# Fitting a minibinder to a phage tail protein

How do you grip a surface where oily side chains are mixed in with polar ones? This site on a phage tail protein combines helices bearing phenylalanine, leucine and asparagine with a stretch of exposed loop backbone. A binder has to cover the hydrophobic patches while giving the polar groups something in exchange for the water they lose.

The target sequence is: MNIHQLKALGGIVDSQKVRKEVVWNRPDSLNGEMIAQTLVVHVRRHSFGVIERLFAEQESSHSRNAHYLAASISLGEEGDEALNVEDAFNLEPSLGFLLLNAINEVNGTGNTPAKN

The starting design, a 94-residue minibinder, is: MSEVEKFVEKIRKANAEEIYEIAKEMGEKQPKISMELKGFKLVVAVADGELTATVYDPKGKELLRWKANIDKGIFVFNAVEKALMYARYLASQQ

In silico complex, binder last:
């Protein structure tokens, strides 16, 4: 097997992103009832080297989640709007956990995730 | 410390190969562990080579579930650690 064959089989990860819809349950501003807000996010597939870099510091500070989210999540219908570290740090907590969950679905299960 | 918290601390100190062996052993000997915080329940289970960490509300409704293949040690750790953080956050909102 040569490098071309390996790339064709998905053995080398490049700038691939997986489009996912996530459902954020938030209070309605009008009546306070919980509503389901659908968001489209694009989750980066991480290469071996990116994973090593992101987790090289095992005693991570609280800001590590913000950098992890920023490195992993893009917004916009075409996934062209980067989530910067400051915005990631200031995410609403339930949304932050939902996005961390989405990263694990794309990167942790070993299968190509469905778009949902 | 609950069994879930002991598990998280054990794998925090472990490399990916060690996490695989720890998770495999859990699936063989005690495939399901849990904890409760102010009525919220976190269940960590290993079955068929997959770890799940699931948070339930006090009425038993599933809120979020993390999954990881046990041979992906970084994501096994992420799954249980983030689920624990989430459960603690929900408990703090009570």
């Amino acid at each position: 097997m040569n490098i071309h064959q390996l790339k064709a089989l998905g053995g080398i990860v490049d700038s691939q992103k997986v489009r996912k819809e996530v459902v954020w349950n938030r209070p309605d501003s009008l009546n306070g009832e919980m509503i389901a807000q659908t968001l489209v996010v694009h989750v980066r597939r991480h290469s071996f080297g990116v994973i090593e870099r992101l987790f090289a510091e095992q005693e991570s500070s609280h800001s590590r989640n913000a950098h992890y989210l920023a490195a992993s999540i893009s917004l916009g219908e075409e996934g062209d709007e980067a989530l910067n570290v400051e915005d990631a740090f200031n995410l609403e907590p339930s949304l932050g956990f939902l996005l961390l969950n989405a990263i694990n679905e794309v990167n942790g299960t070993g299968n190509t995730p469905a778009k949902n | 410390m609950s069994e879930v918290e002991k598990f998280v601390e054990k794998i925090r100190k472990a490399n990916a190969e060690e996490i695989y062996e720890i998770a495999k052993e859990m699936g063989e000997k005690q495939p399901k562990i849990s904890m409760e915080l102010k009525g919220f329940k976190l269940v960590v289970a290993v079955a068929d080579g997959e770890l799940t960490a699931t948070v339930y509300d006090p009425k038993g409704k599933e809120l979020l579930r993390w999954k990881a293949n046990i041979d992906k040690g970084i994501f096994v750790f992420n799954a249980v650690e983030k689920a624990l953080m989430y459960a603690r956050y929900l408990a703090s909102q009570q």

The binder meets the target mainly through its fourth strand and third helix. All structures and binding outcomes here are computed, and none has been checked by experiment. Each design is compared with the best one so far, called the reference.

## 1. What does a hydroxyl do at position 75?

F75Y alters a ring in the binder's third helix that rests against the target's Ile51, Asn104, Asn107 and Gly108. The change is predicted to be neutral and is not kept. Tyr75 hydrogen-bonds to the target's His46 but loses touch with Ile51, so the polar gain may be offset by lost hydrophobic contact.

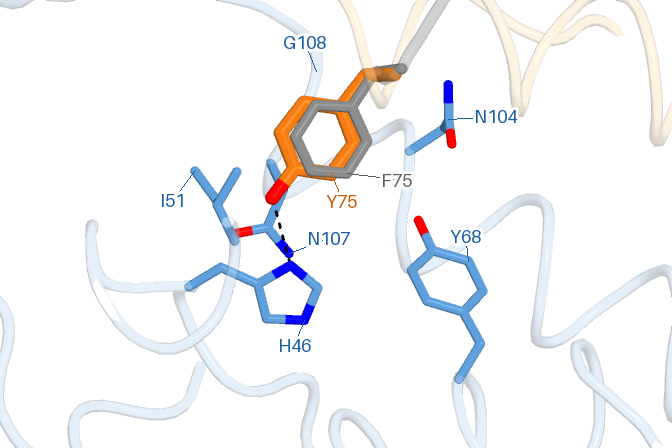
F75Y beside target His46, Ile51, Asn104 and Gly108, with the old side chain gray, the new one orange and target residues blue. In every panel, a dashed line is a polar contact in that particular model; the text counts only contacts that most of the models share.

## 2. How does the fourth strand respond to tyrosine and glutamine?

W66Y replaces a tryptophan lying against the target's Asn101 and Asn104, while A68Q lengthens an alanine that grazes Asn104 and Gly108. Predicted affinity falls sharply, and the pair is dropped. No reliable bound arrangement emerges. The smaller ring may cover too little, or the glutamine may crowd the interface.

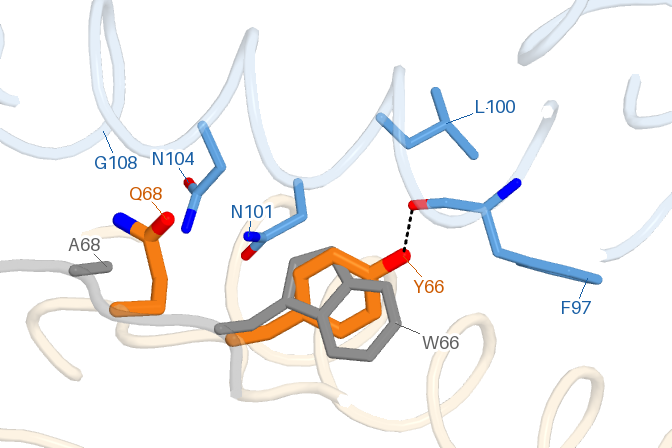
W66Y and A68Q with target Phe97, Leu100, Asn101, Asn104 and Gly108.

## 3. What happens when two aromatics and a loop lysine change?

K72T alters a loop residue touching the target's Gly108, F75N removes the ring against Ile51 and Asn107, and Y86W enlarges a ring against Phe97. This is a far poorer predicted binder, so the reference stands. The model cannot place it with confidence. Losing the ring at 75 is a plausible cause, though the changes cannot be separated.

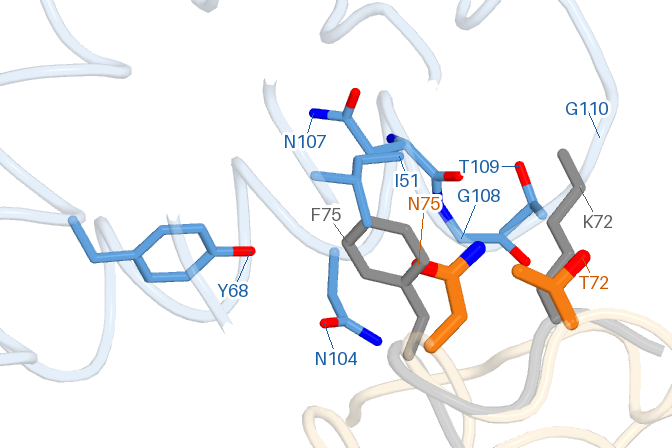
F75N and K72T, overlaid on the reference's pose, near target Ile51, Asn104, Asn107 and Gly108.

## 4. Does a larger side chain in the second helix matter?

A23V adds bulk to a binder position with no lasting hold on the target. Predicted affinity stays about level, and alanine remains. The valine is also out of contact, which probably explains the indifference.

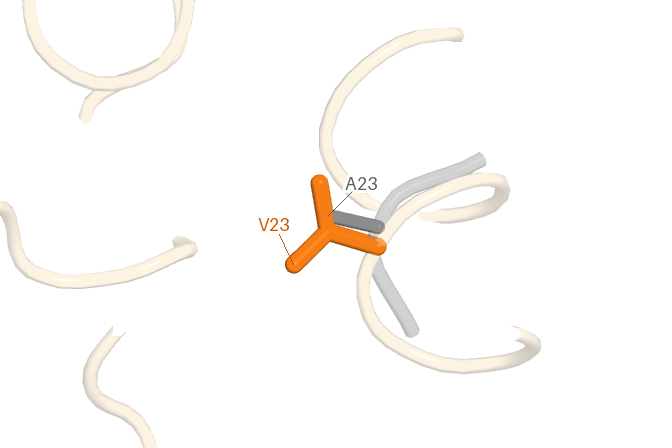
A23V, with no target residue near enough to draw.

## 5. Lysine or glutamine at position 82?

Lys82, in the binder's third helix, hydrogen-bonds to the target's Asn65 and leans on Leu100. K82Q removes its charge. The result is a better predicted binder and becomes the reference.

Gln82 keeps the Leu100 contact but loses the hydrogen bond, and binder Phe75 loses its backbone bond to target Asn104. The contacts therefore don't explain the gain. Perhaps a neutral amide is less costly to shield from water than a charged amine.

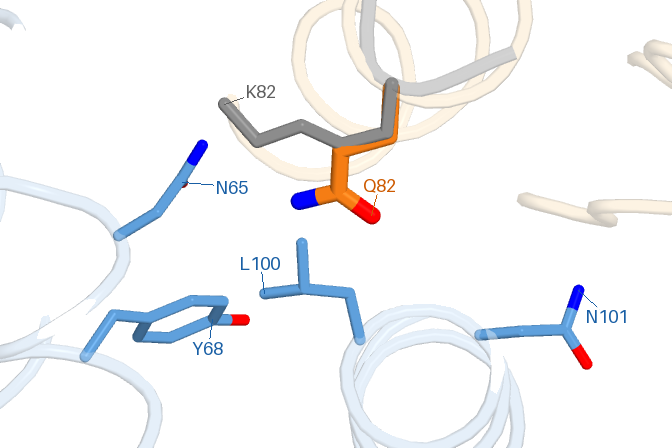
K82Q with target Asn65, Tyr68, Leu100 and Asn101.

## 6. What does the ring at position 77 contribute?

F77I replaces a third-helix phenylalanine that only brushes the target's Arg64. The swap is predicted to be neutral and is left behind. Ile77 makes no persistent contact, suggesting that the ring was adding little.

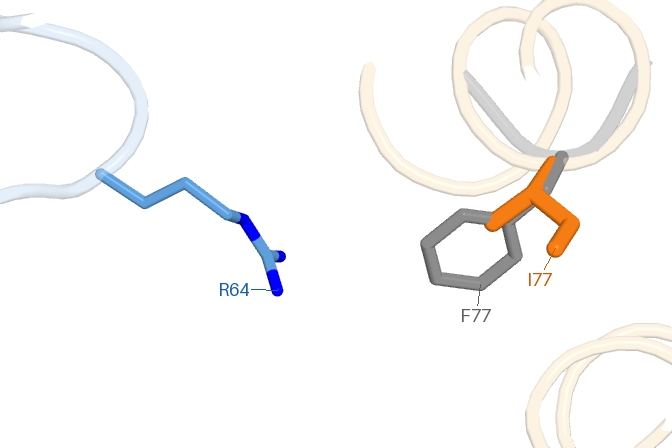
F77I near target Arg64.

## 7. What do three conservative swaps add up to?

R65K and N69D alter strand residues whose backbones hydrogen-bond to the target's Asn101 and Gly108, respectively. F77L again replaces the ring near target Arg64. Predicted affinity hardly moves, and the reference is unchanged.

Both backbone bonds survive, while Leu77 sits clear of the target. Asp69 also touches the target's Thr109 and hydrogen-bonds to the backbone of Gly110, though these extra contacts bring no net gain here.

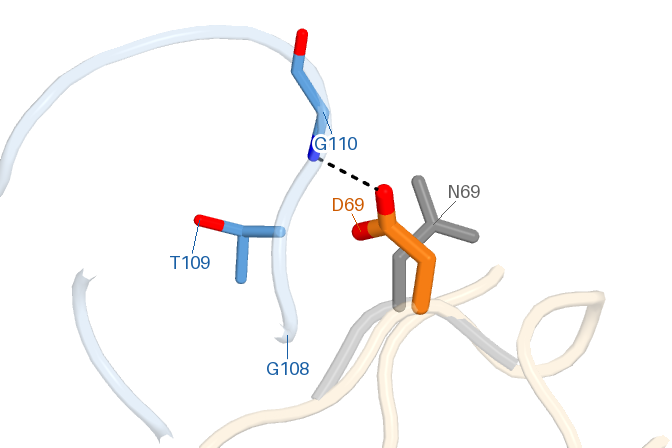
N69D beside target Gly108, Thr109 and Gly110.

## 8. Does reversing a loop charge register?

K59E flips the charge of a binder residue that makes no regular contact with the target. The effect is predicted to be neutral, so lysine stays. Glu59 finds no partner either, and is probably too distant for its charge to matter.

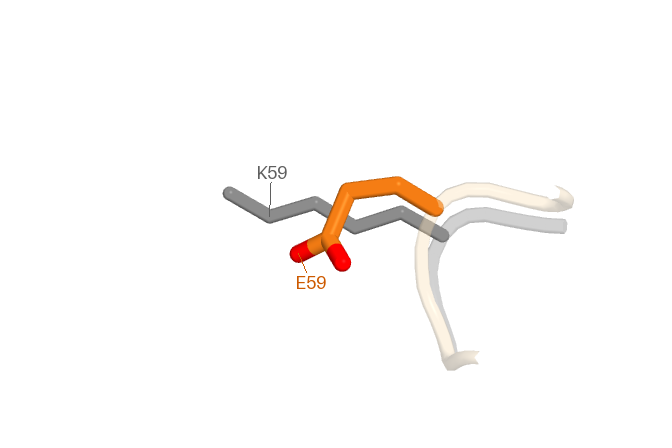
K59E, with no target residue within drawing range.

## 9. Methionine or tyrosine against the target's Phe97?

M85Y puts a ring in place of a third-helix methionine resting on Phe97. This design is neither a better nor a poorer predicted binder, and is set aside. Tyr85 meets the same target residue, so either side chain seems able to cover it.

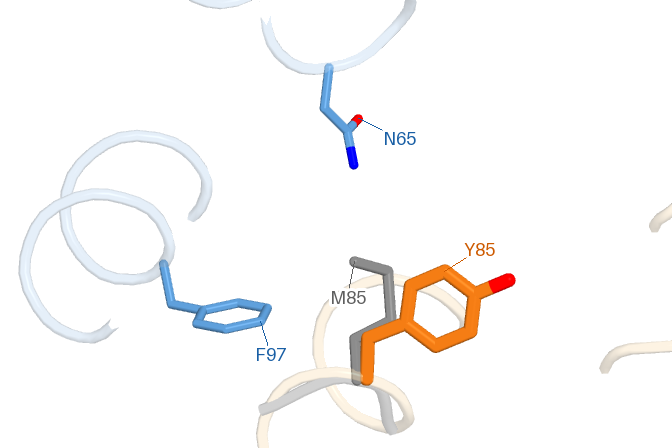
M85Y with target Asn65 and Phe97.

## 10. How do two glutamates fare on the strand?

L64E replaces a binder leucine touching the target's Leu98, and R65E replaces an arginine whose backbone bonds to Asn101. Together they are predicted to be deleterious and are discarded.

Glu65 keeps the backbone bond, and Glu64 still touches Leu98 while adding a hydrogen bond to Asn101. However, binder Trp66 trades target Asn104 for Phe97, and binder Glu81 loses a salt bridge to target Arg64. Placing charge against a hydrophobic patch may cost more than the new bond repays.

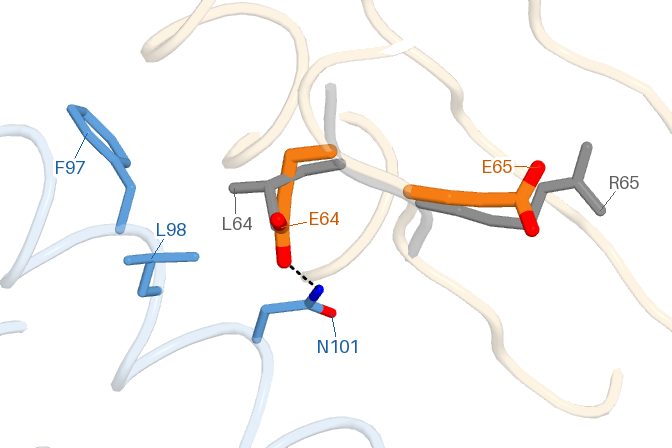
L64E and R65E with target Phe97, Leu98 and Asn101.

## 11. What about aspartate at 69 with phenylalanine at 74?

N69D returns to the strand residue paired with the target's Gly108. I74F enlarges a third-helix side chain that touches Phe55. Predicted affinity rises, and both changes enter the reference.

Asp69 again adds contacts with the target's Thr109 and Gly110, while Phe74 spreads across its Ile51, Leu54, Phe55 and Tyr68. Nearby, binder Asn78 and Glu81 gain hydrogen bonds to target Arg64 and Asn65. Fuller coverage of the hydrophobic patch is an attractive explanation, since the earlier design containing N69D was neutral, but neither change is tested alone.

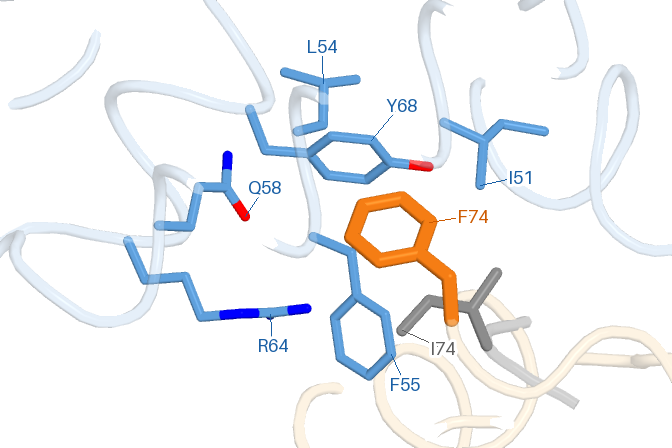
I74F among target Ile51, Leu54, Phe55, Gln58, Arg64 and Tyr68.

## 12. How does the third helix take two prolines and a tyrosine?

G73P replaces a glycine with no stable target contact. F75Y revisits the ring against the target's Ile51, Asn107 and Gly108, and N78P removes a side chain hydrogen-bonded to Arg64. The combination is predicted to be beneficial and becomes the reference.

Tyr75 again bonds to the target's His46 in place of touching Ile51. Pro73 stays out of contact, Pro78 just skims target Tyr68, and binder Glu81 loses its bond to target Asn65. These contacts don't readily explain the gain. F75Y alone was neutral in the starting design, so the prolines may help by shaping the start of the helix, or tyrosine may suit its new surroundings.

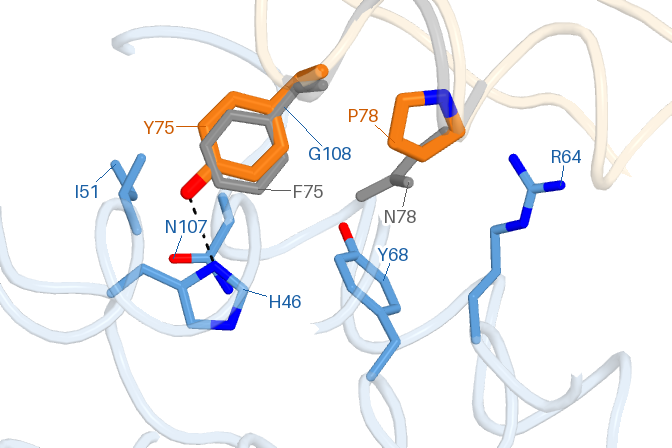
F75Y and N78P with target His46, Ile51, Arg64, Tyr68, Asn107 and Gly108.

## 13. What follows from changing positions 67, 81 and 85?

K67I alters a strand residue whose backbone bonds to the target's Asn104. E81D shortens a side chain grazing target Arg64, and M85V shortens one resting on Phe97. This is a poorer predicted binder and goes no further.

The backbone bond and Phe97 contact persist, while Asp81 falls out of reach, so the contacts explain little. Valine and aspartate both favor helices less than the residues they replace, which may contribute.

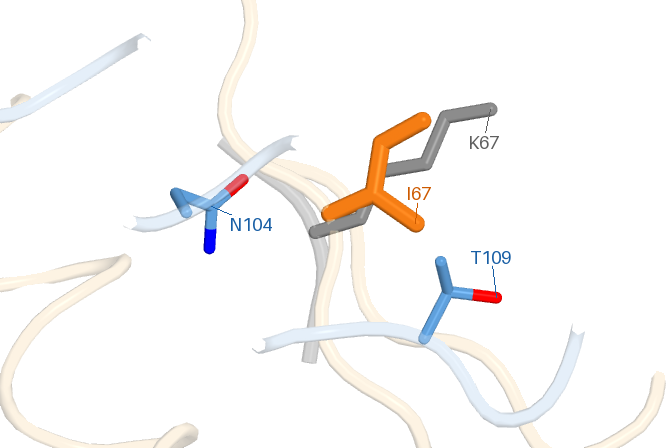
K67I near target Asn104 and Thr109.

## 14. What if positions 65, 66 and 86 change together?

R65L alters the strand residue whose backbone bonds to the target's Asn101. W66N replaces the tryptophan over Asn101 and Asn104, and Y86I replaces the tyrosine on Phe97. Predicted affinity falls steeply, and none is kept.

The bound position becomes too uncertain to read contacts from. Removing two large rings probably strips away much of the fit. Both designs that replace Trp66 fare very badly, although each carries other changes.

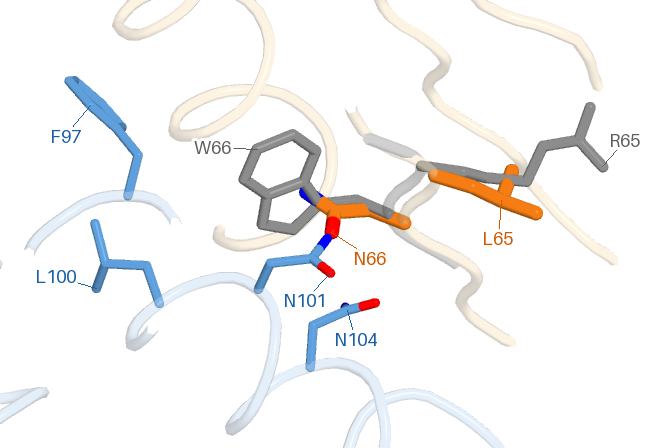
W66N and R65L, superimposed on the reference's pose, with target Phe97, Leu100, Asn101 and Asn104.

## 15. How does isoleucine at 74 fare with two strand changes?

E50V replaces a third-strand glutamate touching the target's Thr109, and K67R alters the residue whose backbone bonds to Asn104. F74I restores the original side chain in place of the ring spanning target Ile51, Leu54, Phe55 and Tyr68. The set is predicted to be deleterious, so the reference holds.

Arg67 keeps the backbone bond, but Val50 scarcely reaches Thr109, and Ile74 retains only Ile51 and Phe55. This fits a preference for a broad ring at 74 without isolating it.

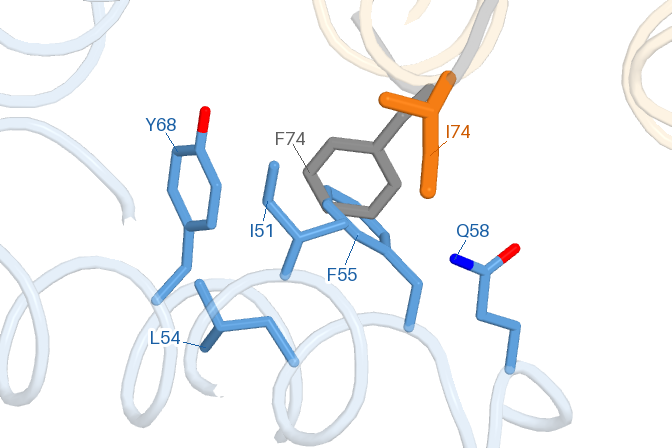
F74I with target Ile51, Leu54, Phe55, Gln58 and Tyr68.

## 16. Alanine or aspartate at position 68?

A68D puts a charge on a strand residue in glancing contact with the target's Gly108 and Thr109. Predicted affinity falls, and alanine stays.

Asp68 gains no new partner. The neighboring Asp69 loses its hydrogen bonds to target Gly108 and Gly110, and binder Phe74 slips off target Leu54. The extra bulk, or repulsion between adjacent aspartates, probably disturbs the strand's pairing with the target loop.

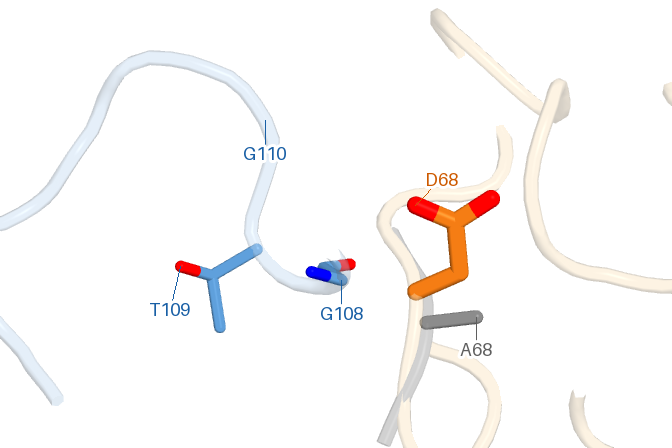
A68D beside target Gly108, Thr109 and Gly110.

## What this target wants

Design 12 is the best overall. Carrying N69D, G73P, I74F, F75Y, N78P and K82Q, it is a far better predicted binder than the start, with a confidently modelled interface.

Its sequence is: MSEVEKFVEKIRKANAEEIYEIAKEMGEKQPKISMELKGFKLVVAVADGELTATVYDPKGKELLRWKADIDKPFYVFPAVEQALMYARYLASQQ

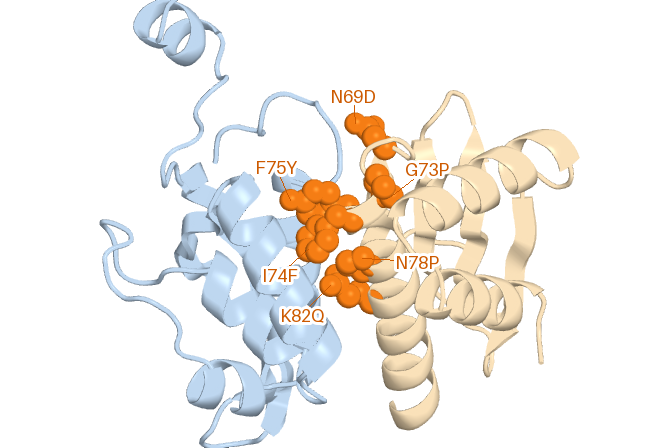
The final complex, with the target pale blue, the binder pale orange and side chains that differ from the start as orange spheres.

The predictions favor a binder strand that hydrogen-bonds through its backbone at 65, 67 and 69 to the target's Asn101, Asn104 and Gly108. Along that strand, the best design has leucine at 64, tryptophan at 66, a small alanine at 68 and an aspartate at 69 that reaches the target loop.

On the binder's third helix, they favor an aromatic at 74 over the target's Ile51, Leu54, Phe55 and Tyr68, phenylalanine or tyrosine at 75, and neutral glutamine over lysine at 82. Prolines at 73 and 78 are accommodated, though their own contribution is unresolved. Methionine or tyrosine at 85, together with Tyr86 and Tyr89, covers the target's Phe97.

The clearest thing to avoid is aspartate at 68. Combined changes also argue against paired glutamates at 64 and 65, and against giving up the rings at 66, 74, 75 and 86. Extra hydrogen bonds alone are no assurance of higher predicted affinity here.